# Tuning a nanobody interface against an anti-sigma factor antagonist

The target was a bacterial anti-sigma factor antagonist.

Target sequence: MENKLKVKVSLIDDKICVLTIFGELTIFSNDFDLFVKEVNAYMKMGIFRFILDLTNLNYIDSSGIGVIIRLATNASKHNTKIITICNNAQVLRIFSVSNIDKILKFVKSVNEGLEFYNNDQGVSQ

Starting nanobody, numbered sequentially rather than by an antibody scheme: DVQLVESGGGLVQPGGSLRLSCAASESTISGYLMAWYRQGPGEQRELVAVIRPAGKTGYADSVKGRFTISRDNAKNMVYLLMSNLRPEDTAVYYCNRDIFSPWGQGTQVTVSS

A model of the two together, with the target as the first chain:
């Protein structure tokens, strides 16, 4: 199976960014540094609502966790959480050991994430 | 999958201007973030500019104030207007919707006296 990092990006209603992540999200992943710069640019443009679809994510290391923490911290500054779709037991265990599961909102689908943000009172910037 | 074709590059003197075009086909750019990247000789590809579907923009510090990204969703086009060009802007320029989609051939910009 291909473990090469791949990320698809969609911006819904010009405010909700869906990141669909495949393969492995690690410091050694292809284009990891460019991906980090891209995500930082999204946040600088005022995007703080992220749905992380990790359905096809096979592995994540501390560098990948750092990206998620950065997104979650930005969302918290806007009184909301980032949304995460993940049912991979190993990835979920890594989240639990790292204590980031407490700052994420878990849903079963992108549509549930969209519903969360549509009902959320998050700060408009 | 979206197909992106970059054009408008060339040889230009320092201080000159160029307008790059990115023609999308097989899929729409409407509703997507779009970006320009560049890769100089022996360098890693770097983000130059990004534009939201509704038109809000962001720029790398090295080009801020000199480059302007724009889009025409109806024509499925993205543009990069480059002004006051410097030798360090010499690179192959690429547009993309996702950094992990296949890259096009890009368009060469060479700034030389």
């Amino acid at each position: 199976m291909e473990n090469k990092l791949k990320v698809k990006v969609s911006l819904i209603d010009d405010k909700i960014c869906v990141l669909t992540i495949f393969g492995e999200l690690t410091i050694f992943s292809n284009d990891f540094d460019l991906f980090v710069k891209e995500v930082n640019a999204y946040m600088k443009m005022g995007i703080f609502r992220f749905i992380l679809d990790l359905t096809n994510l096979n592995y994540i290391d501390s560098s990948g966790i750092g990206v998620i923490i950065r997104l979650a911290t930005n969302a918290s500054k806007h009184n909301t959480k980032i949304i995460t779709i993940c049912n991979n037991a190993q990835v979920l265990r890594i989240f639990s050991v790292s204590n980031i599961d407490k700052i994420l909102k878990f849903v079963k689908s992108v549509n549930e994430g969209l519903e969360f943000y549509n009902n959320d009172q998050g700060v408009s910037q | 999958d979206v197909q992106l074709v970059e054009s408008g590059g060339g040889l230009v003197q320092p201080g000159g201007s160029l307008r790059l075009s990115c023609a999308a086909s097989e899929s729409t750019i409407s509703g997507y973030l779009m970006a320009w990247y560049r890769q100089g000789p022996g360098e890693q590809r770097e983000l130059v500019a990004v534009i939201r579907p509704a038109g809000k923009t962001g720029y790398a510090d090295s080009v801020k104030g000199r480059f302007t990204i724009s889009r025409d969703n109806a024509k499925n086009m993205v543009y990069l207007l480059m002004s006051n060009l410097r030798p360090e802007d010499t690179a192959v320029y690429y547009c993309n919707r996702d950094i992990f989609s296949p890259w096009g051939q890009g368009t060469q910009v060479t700034v030389s006296s």

Every structure and outcome described here was estimated by computation, not measured.

## Trial 1: Leu33Arg

Leu33Arg came out far behind the starting design in the prediction. Leu33, in the nanobody's CDR1, had rested against target Leu11 and Tyr42, whereas the variant had no reliable binding pose. A charged side chain probably suited these largely hydrophobic neighbours poorly.

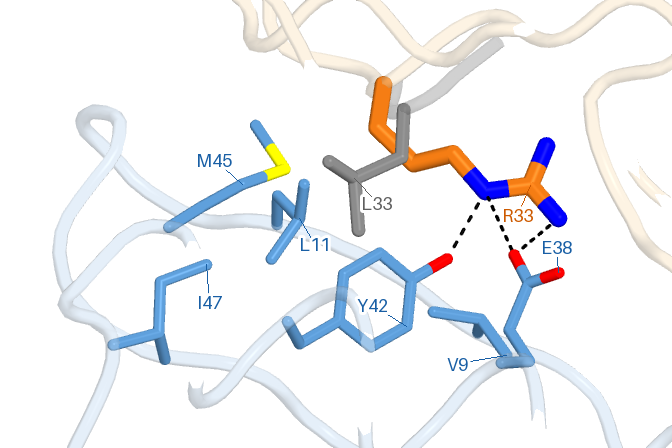
Leu33Arg, with the old side chain gray, the new one orange and target residues blue, including Leu11 and Tyr42. The close-ups each come from a single predicted structure, whose polar contacts are dashed; the description keeps to bonds found in a majority of the models.

## Trial 2: Phe100Val

Phe100Val was far inferior by the score. In CDR3, Phe100 had contacted target Leu5, Lys6 and Val7 on a strand and Phe35 on a helix. Valine left the pose uncertain, perhaps because it was too short to span both elements.

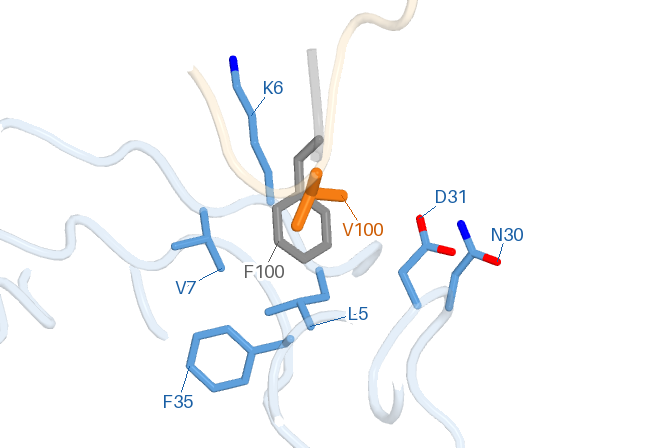
Phe100Val beside target Leu5, Lys6, Val7 and Phe35.

## Trial 3: Pro53Val

The prediction put Pro53Val far behind. Pro53 in CDR2 had lain against target Leu11, and the variant could not be placed with confidence. Since valine is also nonpolar, proline's ring shape or backbone constraint may have mattered.

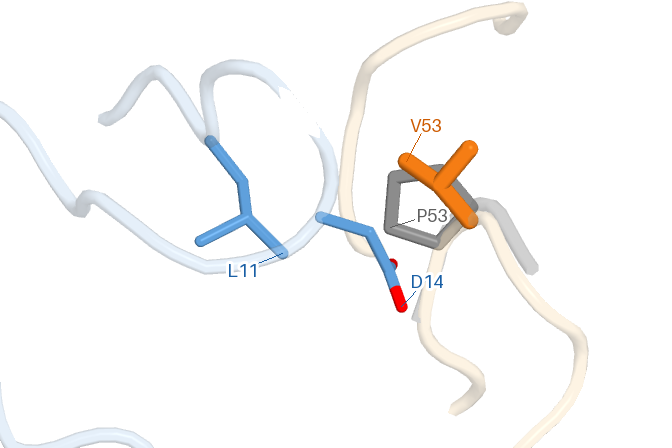
Pro53Val, overlaid on the earlier pose, near target Leu11 and Asp14.

## Trial 4: Val50Tyr

With Val50Tyr, the design was greatly inferior by the score. Val50 in CDR2 had packed against target Met45, but tyrosine gave no dependable complex. Its large ring may have crowded the target helix.

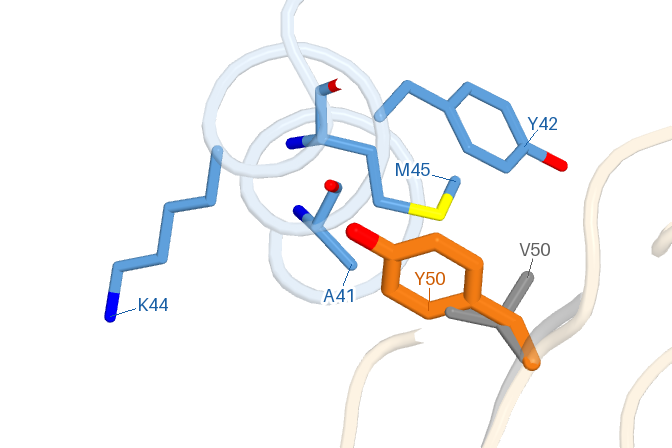
Val50Tyr, overlaid on the earlier pose, near target Tyr42 and Met45.

## Trial 5: Leu33Tyr

Leu33Tyr fell far behind in the prediction. Leucine's contacts with target Leu11 and Tyr42 gave way to an uncertain pose. Together with the arginine result, this suggested a preference for a compact, nonpolar side chain.

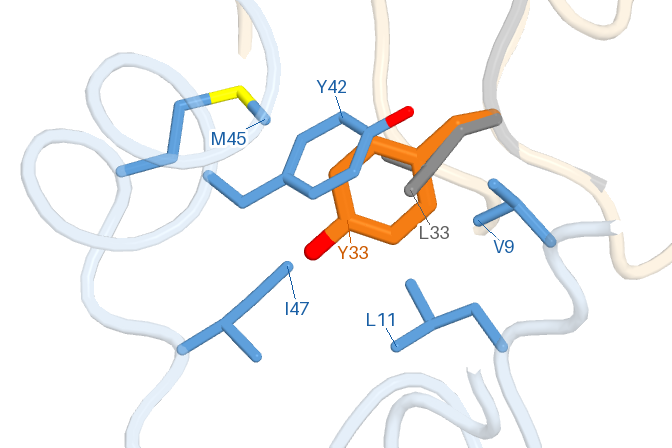
Leu33Tyr, overlaid on the earlier pose, near target Leu11 and Tyr42.

## Trial 6: Ala35Ser

By the score, Ala35Ser was far inferior. Ala35 in CDR1 had made no persistent target contact, yet serine left the binding mode unresolved. The contacts did not explain this result.

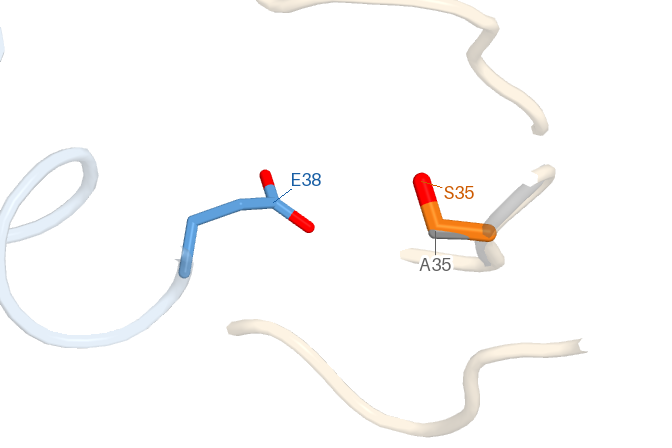
Ala35Ser, overlaid on the earlier pose, near target Glu38.

## Trial 7: Phe100Pro

Phe100Pro came out behind by a wide margin in the prediction. The ring that had met target Leu5, Lys6, Val7 and Phe35 was gone, and no credible pose emerged. As with valine, lost packing was a likely cause, and proline may also have distorted CDR3.

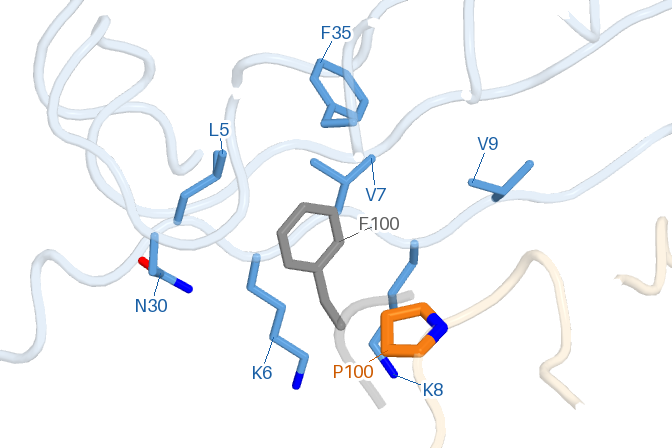
Phe100Pro, overlaid on the earlier pose, near target Leu5, Val7 and Phe35.

## Trial 8: Ile99Leu

Ile99Leu proved far inferior by the score. Ile99 in CDR3 had contacted target Leu34 and Phe35, whereas the variant's placement was unreliable. The two side chains are isomers, so shape, particularly isoleucine's branch at the beta carbon, may have been the difference.

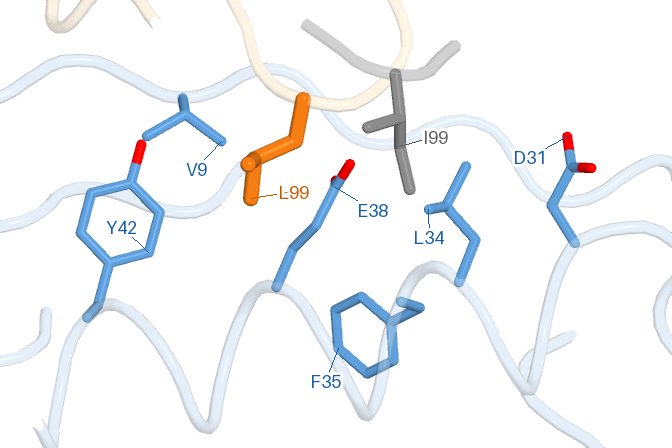
Ile99Leu beside target Leu34, Phe35 and Glu38.

## Trial 9: Ala35Glu

Ala35Glu finished far behind in the prediction. Alanine had no lasting target contact to lose, and glutamate yielded no trustworthy pose. Repulsion from target Glu38 was conceivable, but neutral serine had also fared badly, so limited room or intolerance of polarity fitted both results better.

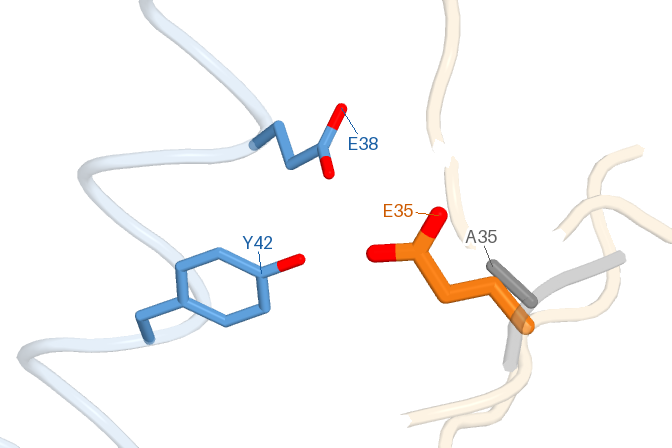
Ala35Glu beside target Glu38 and Tyr42.

## Trial 10: Phe100Ile

The Phe100Ile variant was greatly inferior by the score, leaving the starting design as the current lead. No convincing arrangement replaced the ring's contacts with the target strand and Phe35. Hydrophobicity alone seemed insufficient, since valine, proline and isoleucine all lack phenylalanine's reach and flat face.

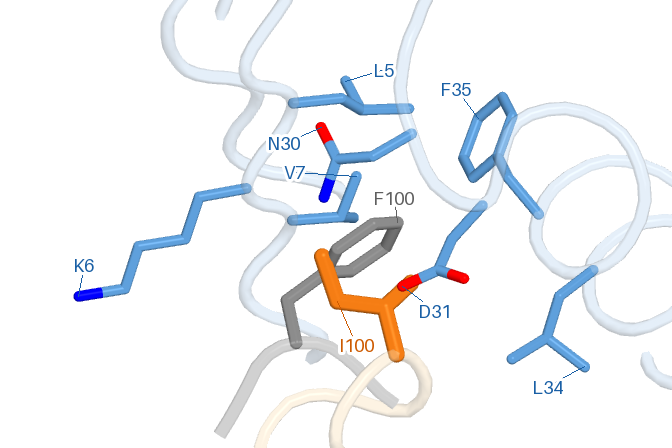
Phe100Ile beside target Leu5, Val7 and Phe35.

## Trial 11: Arg52Ser

Arg52Ser came out ahead in the prediction and became the current lead. Arg52 in CDR2 had packed against target Leu11, Asp14, Met45 and Ile47, hydrogen-bonded to the backbones of Asp14 and Met45, and formed a salt bridge with Asp14. Serine made only a hydrogen bond to Asp14, and binder Pro53 lost its packing against target Leu11.

These losses did not account for the gain. One possibility was that a small polar residue could engage Asp14 without the cost of confining a long, flexible arginine.

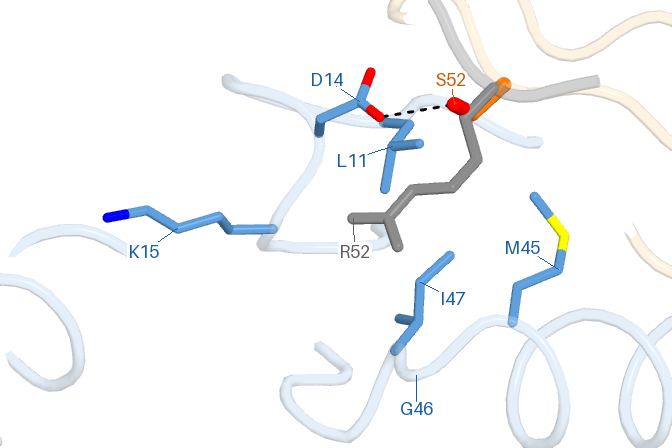
Arg52Ser beside target Leu11, Asp14, Met45 and Ile47.

## Trial 12: Ile99Phe

Against the current lead, Ile99Phe was far inferior by the score. Isoleucine had sat against the target helix at Leu34 and Phe35, but phenylalanine left the complex poorly defined. Like leucine, it lacks a beta branch, and its bulk may have added strain.

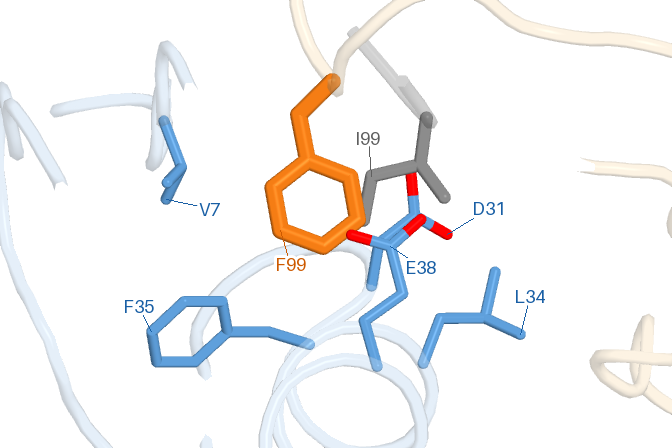
Ile99Phe beside target Leu34, Phe35 and Glu38.

## Trial 13: Pro53Arg

Pro53Arg landed far behind in the prediction. By now Pro53 only grazed target Leu11 and Asp14, yet the variant had no secure pose. Along with the valine result, this suggested that proline mainly served to shape CDR2.

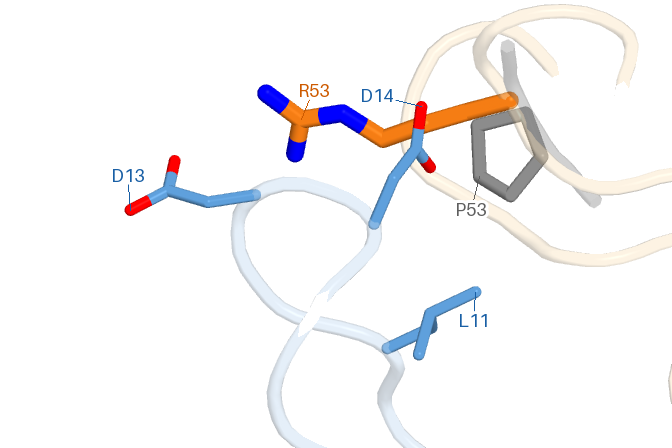
Pro53Arg beside target Leu11, Asp13 and Asp14.

## Trial 14: Gly58Asn

Gly58Asn was far superior by the score and joined Arg52Ser in the current lead. Gly58 in CDR2 had merely brushed target Met45, while asparagine packed against Ala41, Lys44 and Met45. The added side chain probably filled vacant space along this helix face.

Contacts also shifted elsewhere. Binder Tyr32, Pro53 and Asp98 gained packing against target Ser10, Leu11 and Lys8, respectively. Binder Asp61 lost a salt bridge to target Lys44, and binder Ile99 lost its packing against target Leu34.

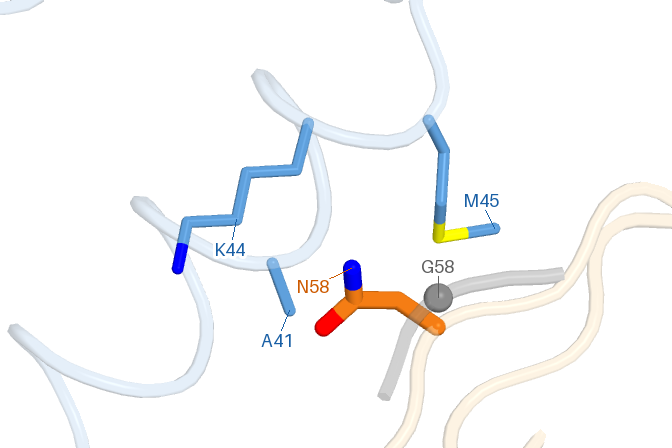
Gly58Asn beside target Ala41, Lys44 and Met45.

## Trial 15: Ser52Tyr

In the prediction, Ser52Tyr came out far behind the current lead. Ser52 had only lightly touched target Leu11 and Met45 in that design, and tyrosine made the pose doubtful. Serine had now outperformed two large residues, consistent with a site that favored a small one.

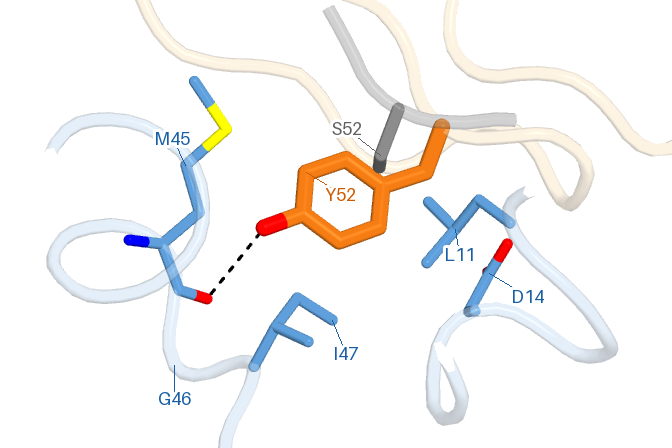
Ser52Tyr beside target Leu11, Asp14 and Met45.

## Trial 16: Leu33Arg

Leu33Arg, this time made in the current lead, was again far inferior by the score and was not kept. Leucine had contacted target Leu11, Tyr42 and Ile47. Arginine packed against target Val9, Leu11 and Tyr42, with a salt bridge to Glu38 and a hydrogen bond to Tyr42.

However, binder Tyr32, Val50 and Ile99 lost their packing against target Ser10, Tyr42 and Phe35, respectively. The new polar bonds apparently could not repay those losses and the cost of placing a charge among nonpolar groups.

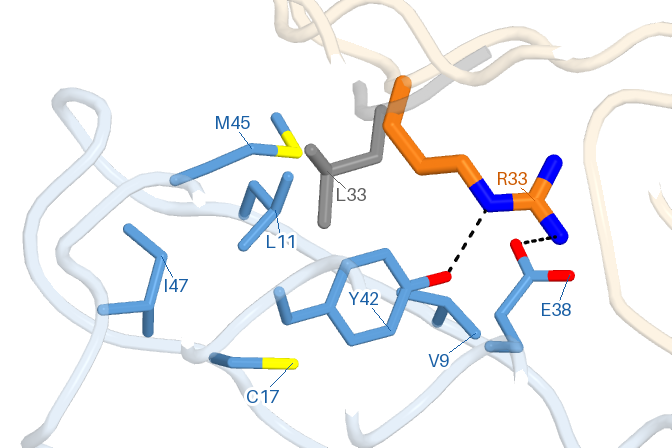
Leu33Arg beside target Val9, Leu11, Glu38 and Tyr42.

## Trial 17: Ile99Val

Ile99Val came out ahead in the prediction and was retained. In the current lead, Ile99 had packed against target Val7, Val9, Phe35 and Glu38 and shared a backbone-to-backbone hydrogen bond with Val7. Valine instead contacted target Asp31, Leu34 and Glu38, and its backbone hydrogen-bonded to Glu38. Unlike leucine and phenylalanine, it kept the beta branch, and its smaller size may have let CDR3 settle against the helix.

Binder Leu33 and Arg45 gained packing against target Met45 and Leu34, respectively, and binder Lys56 gained a hydrogen bond to the backbone of target Asp14. Binder Tyr32, Tyr37 and Asp98 gave up their respective packing against target Ser10, Glu38 and Lys8.

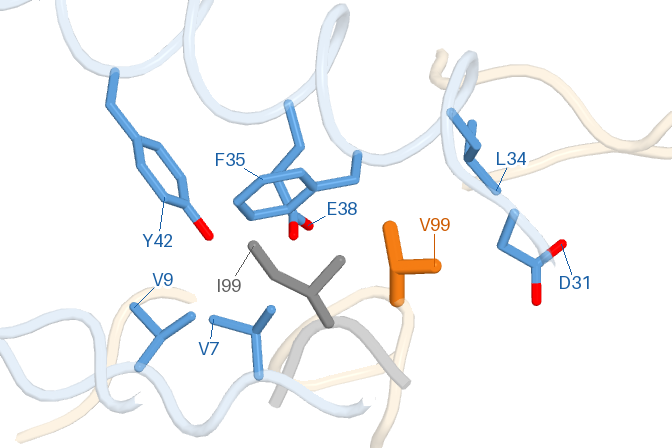
Ile99Val beside target Val7, Asp31, Leu34, Phe35 and Glu38.

## The final design and the target's preferences

The best design carried the mutations Arg52Ser, Gly58Asn and Ile99Val. It was far superior to the start by the score, and its interface was predicted with confidence.

Final sequence: DVQLVESGGGLVQPGGSLRLSCAASESTISGYLMAWYRQGPGEQRELVAVISPAGKTNYADSVKGRFTISRDNAKNMVYLLMSNLRPEDTAVYYCNRDVFSPWGQGTQVTVSS

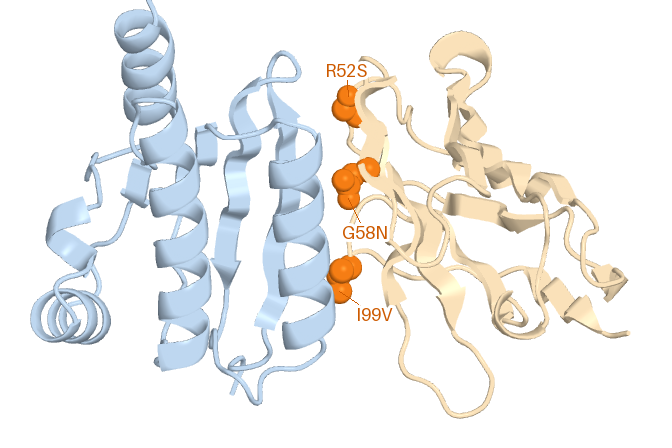
The final complex, with the target pale blue, the binder pale orange and the side chains changed by Arg52Ser, Gly58Asn and Ile99Val as orange spheres.

The predictions favored a binder with compact hydrophobic residues, Leu33 and Val50, over the target patch formed by Leu11, Tyr42 and Met45. In CDR3, they favored aromatic Phe100 bridging the target's Leu5 to Val7 strand and Phe35, beside a beta-branched residue, preferably valine, at position 99.

Around these contacts, they favored a small polar Ser52 near target Asp14, which binder Ala54 and Lys56 also engaged, and Asn58 against target Ala41, Lys44 and Met45. Framework residues Tyr37, Arg45 and Leu47 met the target helix at Leu34 and Glu38, although their preferences went untested.

The changes to avoid, according to the predictions, were bulky residues at binder positions 33, 50 and 52, polar replacements for Ala35, and removal of Pro53, the beta branch at 99 or the aromatic ring at 100.